A serine at the tip of a helix marks the binding site on this target, a carrier domain-containing protein from Leptospira. An aspartate precedes it, and a strip of exposed hydrophobic side chains follows.

Target sequence: MNETSLMDLRQEIGELVSRVIREGNGREVLVPQDVRLVQQGYLDSISFVNLILIIQEKYNISIDISDLQEDNFGSVSEISNFVLMSKRSQEDPTGKDRFGEN

Starting binder, a 79-residue helical miniprotein: MSEKERIKERLRRLRRRYGEERFRKAAALLIGMLRAMGVSDEVLEEFKRKLKRAIEEGDDEEFIDVMAEQFEKLEEAEQ

Predicted complex (target, then binder):
């Protein structure tokens, strides 16, 4: 997980999606990477919100309302790409704001 | 219990579990989903405006109410 590739993220997020589906209706469902999670009936709207909450907590990422116009959250693949980009932004220093121990 | 009230209770449960800030941000991702489901840009802009106002004013119950109203419409359309 520490050398996270996009392929590893897709597997992790696919498992999270399966967990959310199981919590919502008790069924084990194979979730293809590119299916539209809500539009194709894998999640209802509230379960989708639950999934996003789980992802923000697990990966310690923050999503702003200004980011809401993206179709980057409709499938496991799209969510994985977003998480990868968010982790890279958090790990890349902005230069002046990092002081170490202060 | 009305459908909207049931939706509000589910949303409140998520807010309680994950905290208000995370809940608001995750719920705001709904816009992309609504667009993909065919909701018009005009409706989406109004929904987005209402959510942003609720966030700026710190009105947590208005945020839930706006979300529940939209989710109720989605559930009616998903059948």
């Amino acid at each position: 997980m520490n050398e996270t590739s996009l392929m590893d993220l897709r597997q992790e997020i696919g498992e999270l999606v399966s967990r959310v589906i199981r919590e919502g209706n008790g069924r084990e469902v194979l979730v293809p990477q590119d299916v539209r999670l809500v539009q194709q009936g894998y999640l209802d709207s509230i379960s989708f919100v639950n999934l996003i909450l789980i992802i923000q907590e697990k990966y310690n990422i923050s999503i702003d309302i200004s980011d809401l116009q993206e179709d980057n959250f409709g499938s496991v693949s799209e969510i994985s790409n977003f998480v990868l980009m968010s982790k890279r932004s958090q790990e890349d220093p902005t230069g002046k704001d990092r002081f170490g121990e202060n | 219990m009305s459908e909207k009230e049931r939706i509000k209770e589910r949303l409140r449960r998520l807010r309680r579990r994950y905290g208000e800030e995370r809940f608001r941000k995750a719920a705001a991702l709904l816009i992309g989903m609504l667009r993909a489901m065919g909701v018009s840009d005009e409706v989406l802009e109004e929904f987005k405006r209402k959510l942003k106002r609720a966030i700026e004013e710190g009105d947590d119950e208005e945020f839930i109410d706006v979300m529940a109203e939209q989710f109720e419409k989605l559930e009616e359309a998903e059948q």

That serine is the target's Ser45. The binder starts with its first helix against the target's Asp44, Ile46 and Leu53, its second lying across Ile52, Leu53 and Leu68, and its fourth reaching Ser45, Ile46 and Val49. All structures and binding effects here are computed estimates, not measurements. Each variant is compared with the working design, the best one so far.

## Variant 1: F23H/E75I

The model estimates that F23H/E75I leaves binding about the same. In the binder's second helix, histidine loses the contact Phe23 made with the target's Leu53, while Ile75 in the fourth only grazes the target's Ile46. The phenyl ring appears dispensable in this pairing.

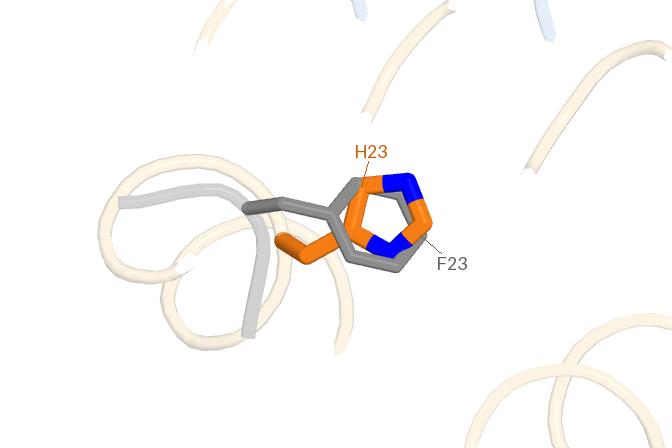
F23H, with no target residue near enough to draw; close-ups show old side chains in gray, new ones in orange and target residues in blue. Dashes in these pictures mark polar contacts in a single prediction; some don't hold up in repeat predictions, and the text doesn't count them.

## Variant 2: R22V/E45L

The R22V/E45L variant's predicted hold is neither firmer nor looser. Binder Arg22, in the second helix, hydrogen-bonded through a backbone contact to the target's Gln56 and lay against Glu57; the shorter, nonpolar valine meets Leu53 instead. Binder position 45 stays outside the interface. The pose shifts, trading some packing for polar contacts.

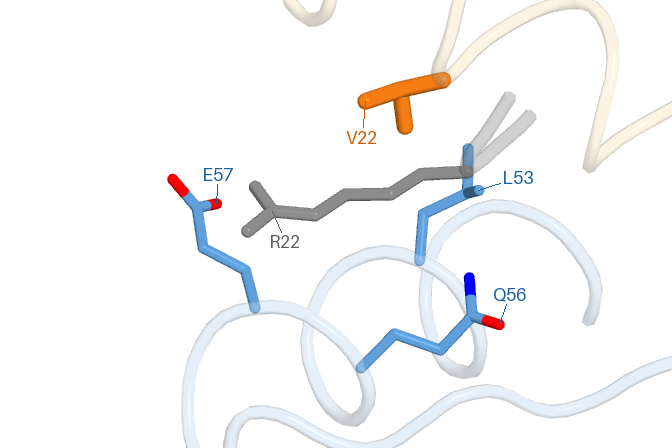
R22V with the target's Leu53, Gln56 and Glu57.

## Variant 3: R22K/R35G

In silico, the affinity of R22K/R35G is on par with the working design. Lysine retains the positive charge and the hydrogen bond to the target's Gln56 but leaves Glu57. Binder position 35 has no steady target contact either way.

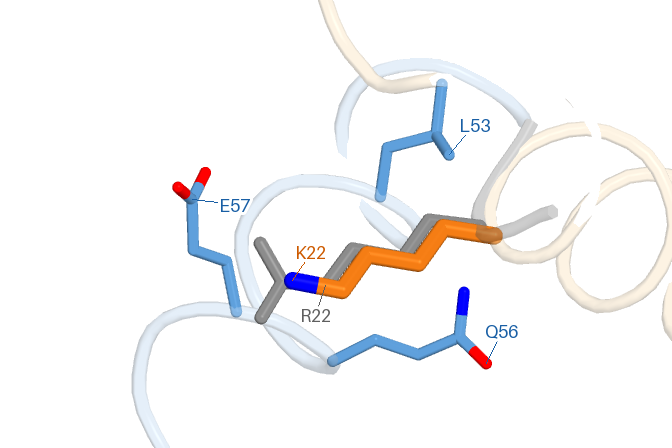
R22K with the target's Leu53, Gln56 and Glu57.

## Variant 4: M67Q/L74E

For M67Q/L74E, the predicted trend in binding is flat. The binder's Met67 and Leu74, both in the fourth helix, only brushed the target's Val49 and Ser45. Their polar replacements lose these marginal contacts, apparently at little cost.

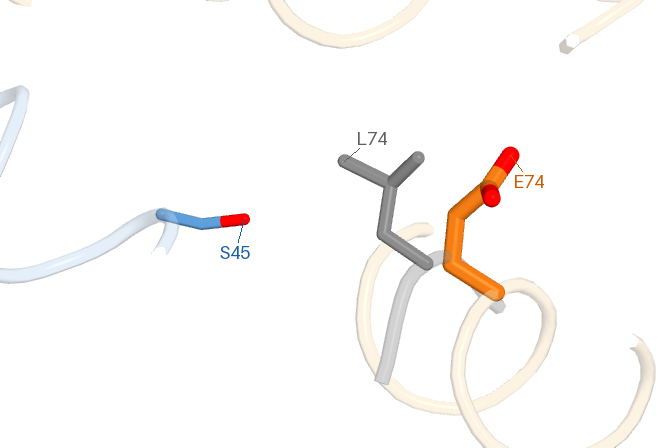
L74E with the target's Ser45.

## Variant 5: F23W/A26V

The model estimates that F23W/A26V makes little difference to binding. Both mutations add bulk to the binder's second helix without adding contacts of their own: Trp23 leaves the target's Leu53, and Val26 keeps Leu53 but loses Ile52 as the pose shifts.

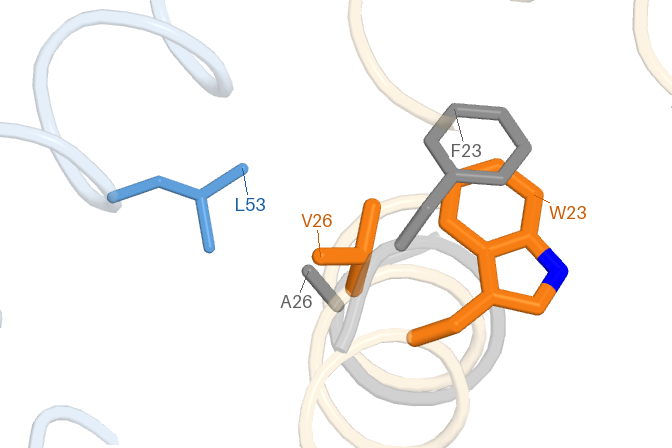
F23W and A26V with the target's Leu53.

## Variant 6: I31L/E45S

Judged against the working design, I31L/E45S is predicted to hold about as firmly. Leucine at binder position 31 rests on the target's Leu68 as isoleucine did, a like-for-like hydrophobic exchange. Binder position 45 again makes no steady contact.

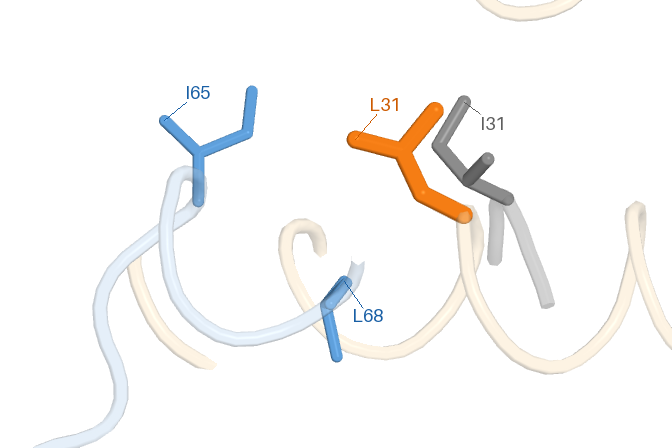
I31L with the target's Ile65 and Leu68.

## Variant 7: A26S/L30A

The computed affinity of A26S/L30A matches that of the working design. Binder Ser26, still small, touches the target's Val49 and Leu53 in place of Ile52 and Leu53. Trimming binder Leu30 removes only a glancing contact with the target's Ser45.

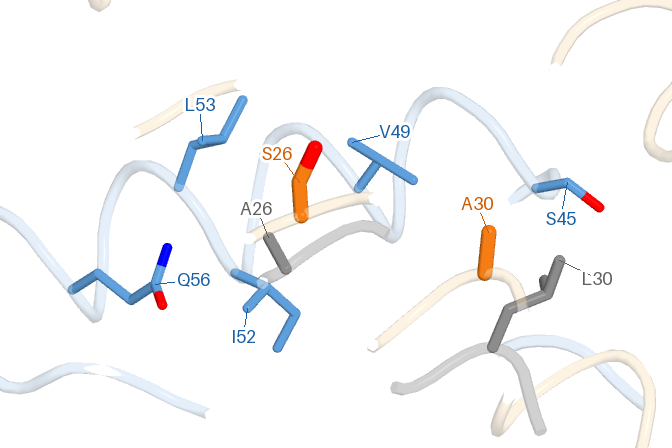
A26S and L30A with the target's Ser45, Val49, Ile52, Leu53 and Gln56.

## Variant 8: L11R/K25R

With L11R/K25R, predicted binding goes down. Binder Lys25 had hydrogen-bonded to the target's Ser62 and packed against Ile63, while Leu11, in the first helix, skimmed Ile46. The variant cannot be placed reliably, so its contacts are unknown. Replacing a hydrophobic leucine with a charge is perhaps the more disruptive change. The starting binder remains the working design.

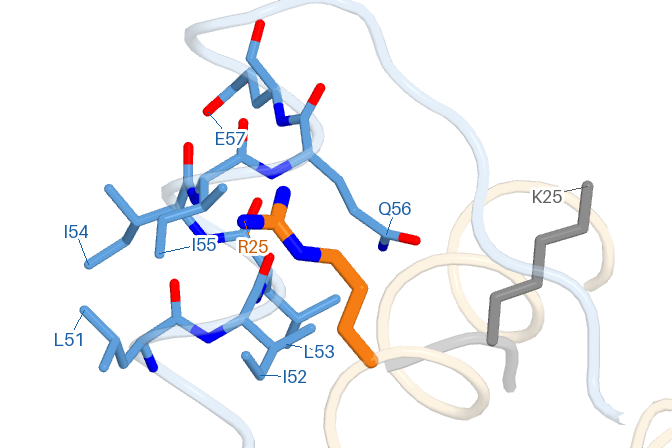
K25R, laid onto the earlier pose, with the target's Leu51 through Glu57.

## Variant 9: R22H/E78L

The model estimates that R22H/E78L greatly boosts binding. Binder residue 22 leaves the target's Gln56 and Glu57, and the histidine instead hydrogen-bonds to Asn50 and packs against Leu53. A compact polar ring suits this boundary between an amide and a hydrocarbon. Leu78, near the binder's end, has no steady target contact, though an indirect contribution is possible.

The pose shifts. Binder Leu14 leaves the target's Asn50 and Leu53, while Arg10 gains a hydrogen bond to the target's Ser47 and Arg17 a salt bridge to Glu23. Both arginine contacts also appear in variants 2 and 7, so they seem insufficient alone to explain the gain. Both mutations are carried forward as the working design.

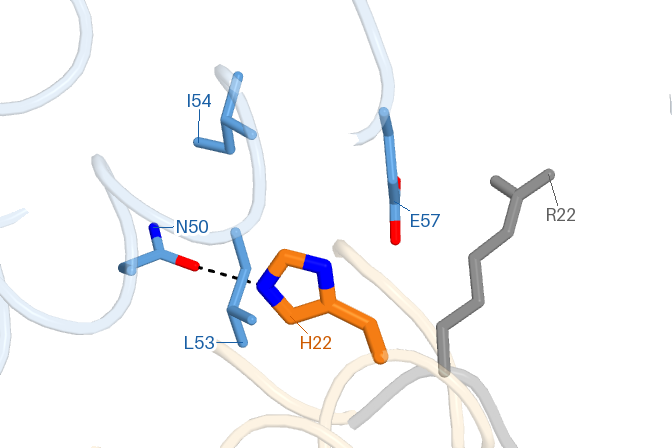
R22H with the target's Asn50, Leu53, Ile54 and Glu57.

## Variant 10: R10W/M33A

Against this new working design, the predicted hold of R10W/M33A is far looser. Binder Arg10 formed a salt bridge with the target's Asp44, hydrogen-bonded to Ser47 and packed against Gly24 and Ile46. Tryptophan lacks its charge, and alanine lacks the reach that brought binder Met33 to the target's Val49. No dependable pose emerges, and either loss may matter.

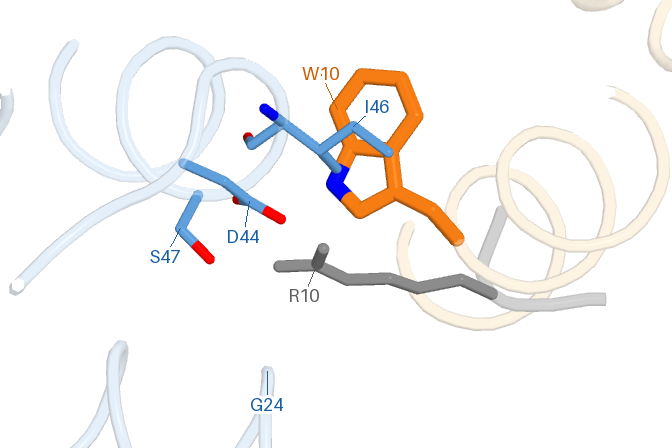
R10W, laid onto the earlier pose, with the target's Gly24, Asp44, Ile46 and Ser47.

## Variant 11: L11H/Y18L

In silico, the affinity of L11H/Y18L falls sharply. In the working design, binder Tyr18 hydrogen-bonds to the target's Glu23 and packs against Glu23, Asn50 and Ile54. Leucine has neither its hydroxyl nor its broad ring. Binder Leu11, at the edge of the target's Ile46, also turns polar, and the variant's placement is too uncertain to separate these effects.

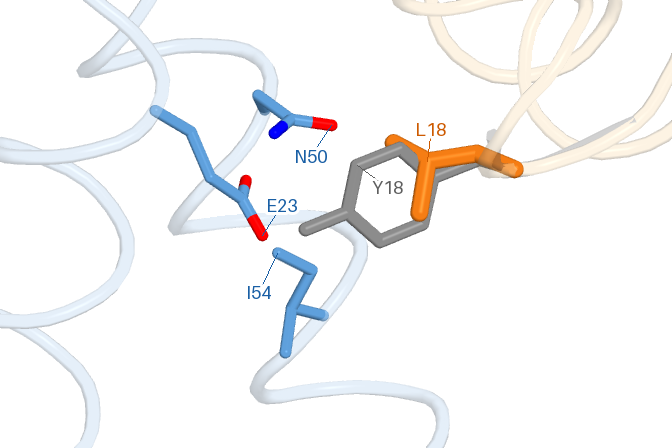
Y18L, laid onto the earlier pose, with the target's Glu23, Asn50 and Ile54.

## Variant 12: A26Q/G32L

For A26Q/G32L, predicted binding heads steeply downward. Two small residues in the binder's second helix, previously just grazing the target, now pack against it: Gln26 on Val49, and Leu32 on Ile65 and Leu68. However, binder Tyr18 loses the target's Ile54. The extra bulk may keep the binder from seating well, so more contact need not mean a better fit.

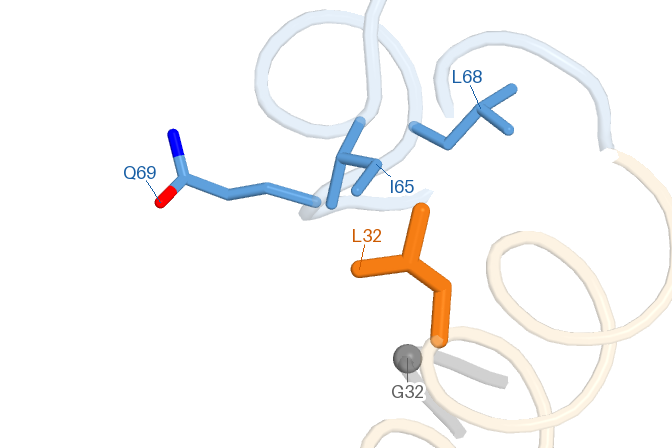
G32L with the target's Ile65, Leu68 and Gln69.

## Variant 13: K25T/E75W

The model estimates that K25T/E75W greatly diminishes binding, and offers no trustworthy pose. Binder Lys25 lay against the target's Leu53, and Glu75 hydrogen-bonded to Ser45. Threonine is shorter, and tryptophan removes the accepting carboxylate. Glu75 is replaceable in variant 1, but there it had no such bond to lose.

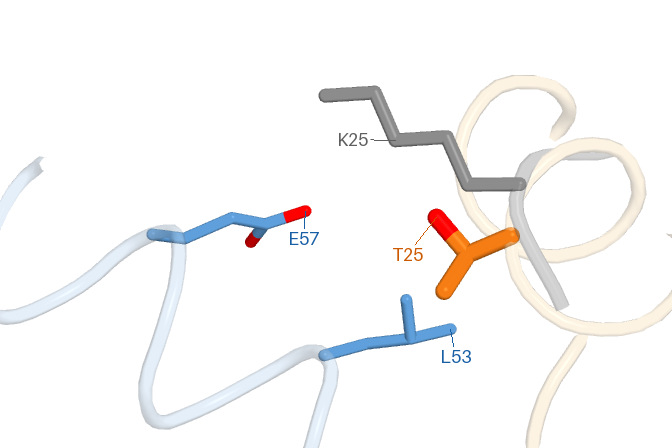
K25T, laid onto the earlier pose, with the target's Leu53 and Glu57.

## Variant 14: M67I/E72L

The M67I/E72L variant's predicted hold is much weaker, with no reliable pose. Neither of these fourth-helix positions steadily touches the target in the working design, so contacts do not explain the result. The binder's own packing may be disturbed.

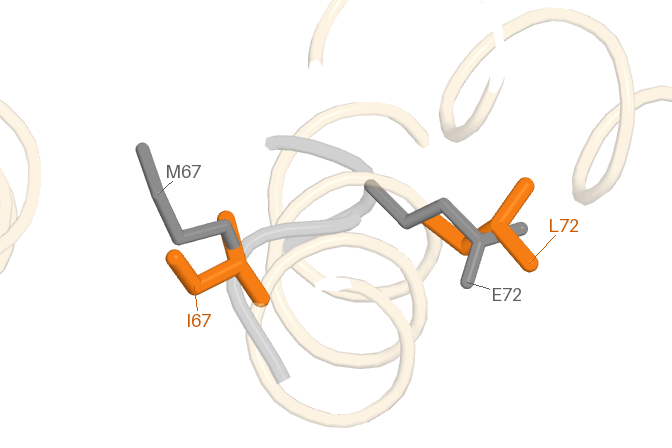
M67I and E72L, laid onto the earlier pose, with no target residue near enough to draw.

## Variant 15: R10D/R17G

The computed affinity of R10D/R17G declines severely. Binder Asp10 puts a negative charge beside the target's Asp44, where arginine made a salt bridge, and Gly17 gives up the bridge to the target's Glu23. Binder His22 also moves from the target's Asn50 to Glu57. Repulsion and lost charge pairing are both plausible causes.

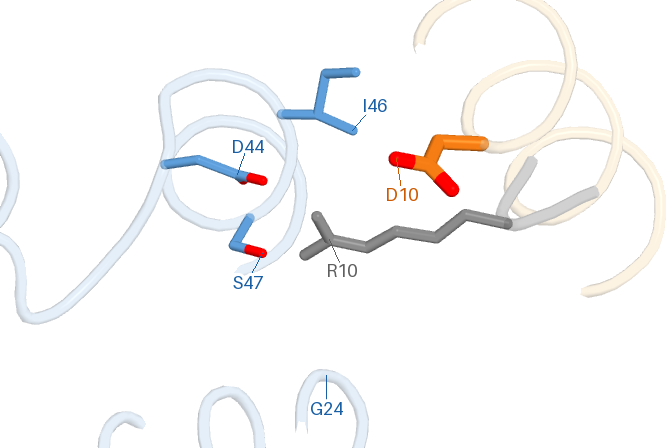
R10D with the target's Gly24, Asp44, Ile46 and Ser47.

## Variant 16: R10Y/F71M

With R10Y/F71M, predicted binding drops a long way. Binder Tyr10 keeps only the contact with the target's Ile46, and as the pose shifts, Arg17 and Tyr18 lose their bonds to Glu23. Binder Met71 preserves phenylalanine's contacts with the target's Ser45, Ile46 and Val49, adding a backbone hydrogen bond to Ser45. Losing Arg10 is therefore the likelier cause, consistent with variants 10 and 15.

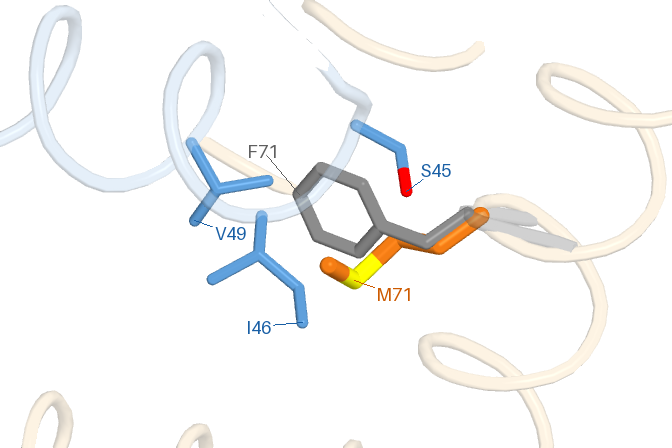
F71M with the target's Ser45, Ile46 and Val49.

## Variant 17: L11I/H22Y

The model estimates that L11I/H22Y weakens binding greatly. Binder Tyr22 reproduces histidine's contacts with the target's Asn50 and Leu53, but nearby Tyr18 loses Glu23 and Ile54, perhaps displaced by the larger ring. Binder Ile11 also loses leucine's faint contact with the target's Ile46. Every variant altering Leu11 has fared worse, so that mutation is equally suspect.

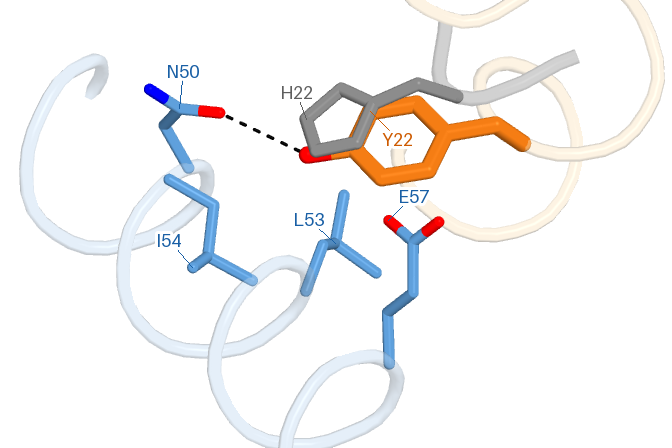
H22Y with the target's Asn50, Leu53, Ile54 and Glu57.

## Variant 18: M1S/A26G

Judged against the working design, M1S/A26G has a firmer predicted hold. Binder Gly26 brushes the target's Val49 and Leu53 as alanine did, residue 1 stays outside the interface, and binder Lys25 and Leu29 come off Leu53. The contacts do not explain the gain, although removing a methyl group might ease a close fit. Both mutations enter the working design.

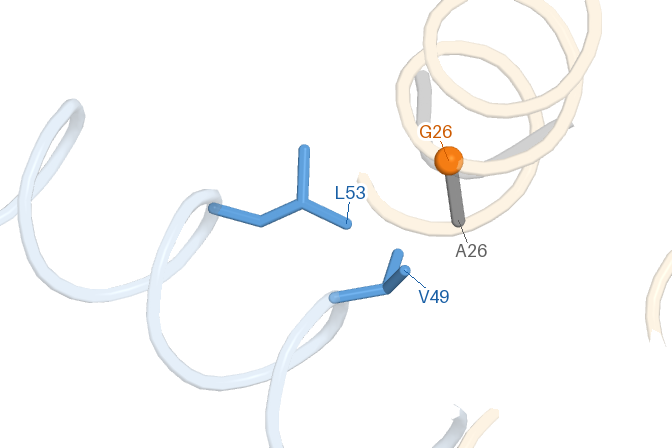
A26G with the target's Val49 and Leu53.

## Variant 19: M33I/M37L

In silico, the affinity of M33I/M37L is level with the working design. Binder residue 33 exchanges one hydrophobic partner on the target, Val49, for another, Leu68. Position 37 makes no steady contact before or after. Neither mutation is kept.

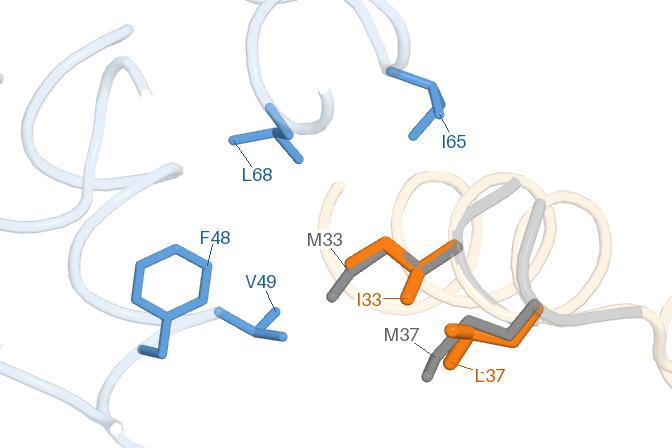
M33I and M37L with the target's Phe48, Val49, Ile65 and Leu68.

## What the target asks of a binder

The best design carries M1S/R22H/A26G/E78L. It has a confidently modelled interface and is predicted to bind far better than the start.

Final sequence: SSEKERIKERLRRLRRRYGEEHFRKGAALLIGMLRAMGVSDEVLEEFKRKLKRAIEEGDDEEFIDVMAEQFEKLEEALQ

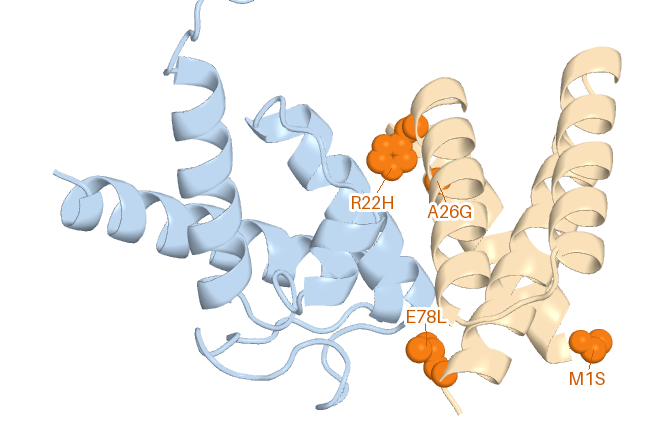
The final complex, with the target in pale blue, the binder in pale orange and side chains that differ from the start as orange spheres.

The predictions favor positive charge on the binder's first helix: Arg10 at the target's Asp44 and Ser47, and Arg17 at Glu23. Binder Tyr18 adds a hydrogen-bonding ring spanning the target's Glu23 and Ile54, and His22 a compact polar ring between Asn50 and Leu53.

The target's hydrophobic strip is met by nonpolar binder residues: Ile7 on Ile46, Leu29 on Ile52, Met33 on Val49, and Phe71 across Ser45, Ile46 and Val49. Binder Glu75 supplies a hydrogen-bond acceptor for the target's Ser45.

Because mutations come in pairs, each individual preference is an inference. With that caution, the predictions favor keeping binder Leu11 and small residues at binder positions 26 and 32. They disfavor an acidic or aromatic replacement for Arg10, and added bulk or lost hydrogen bonds that pull Tyr18 away from the target's Glu23 and Ile54.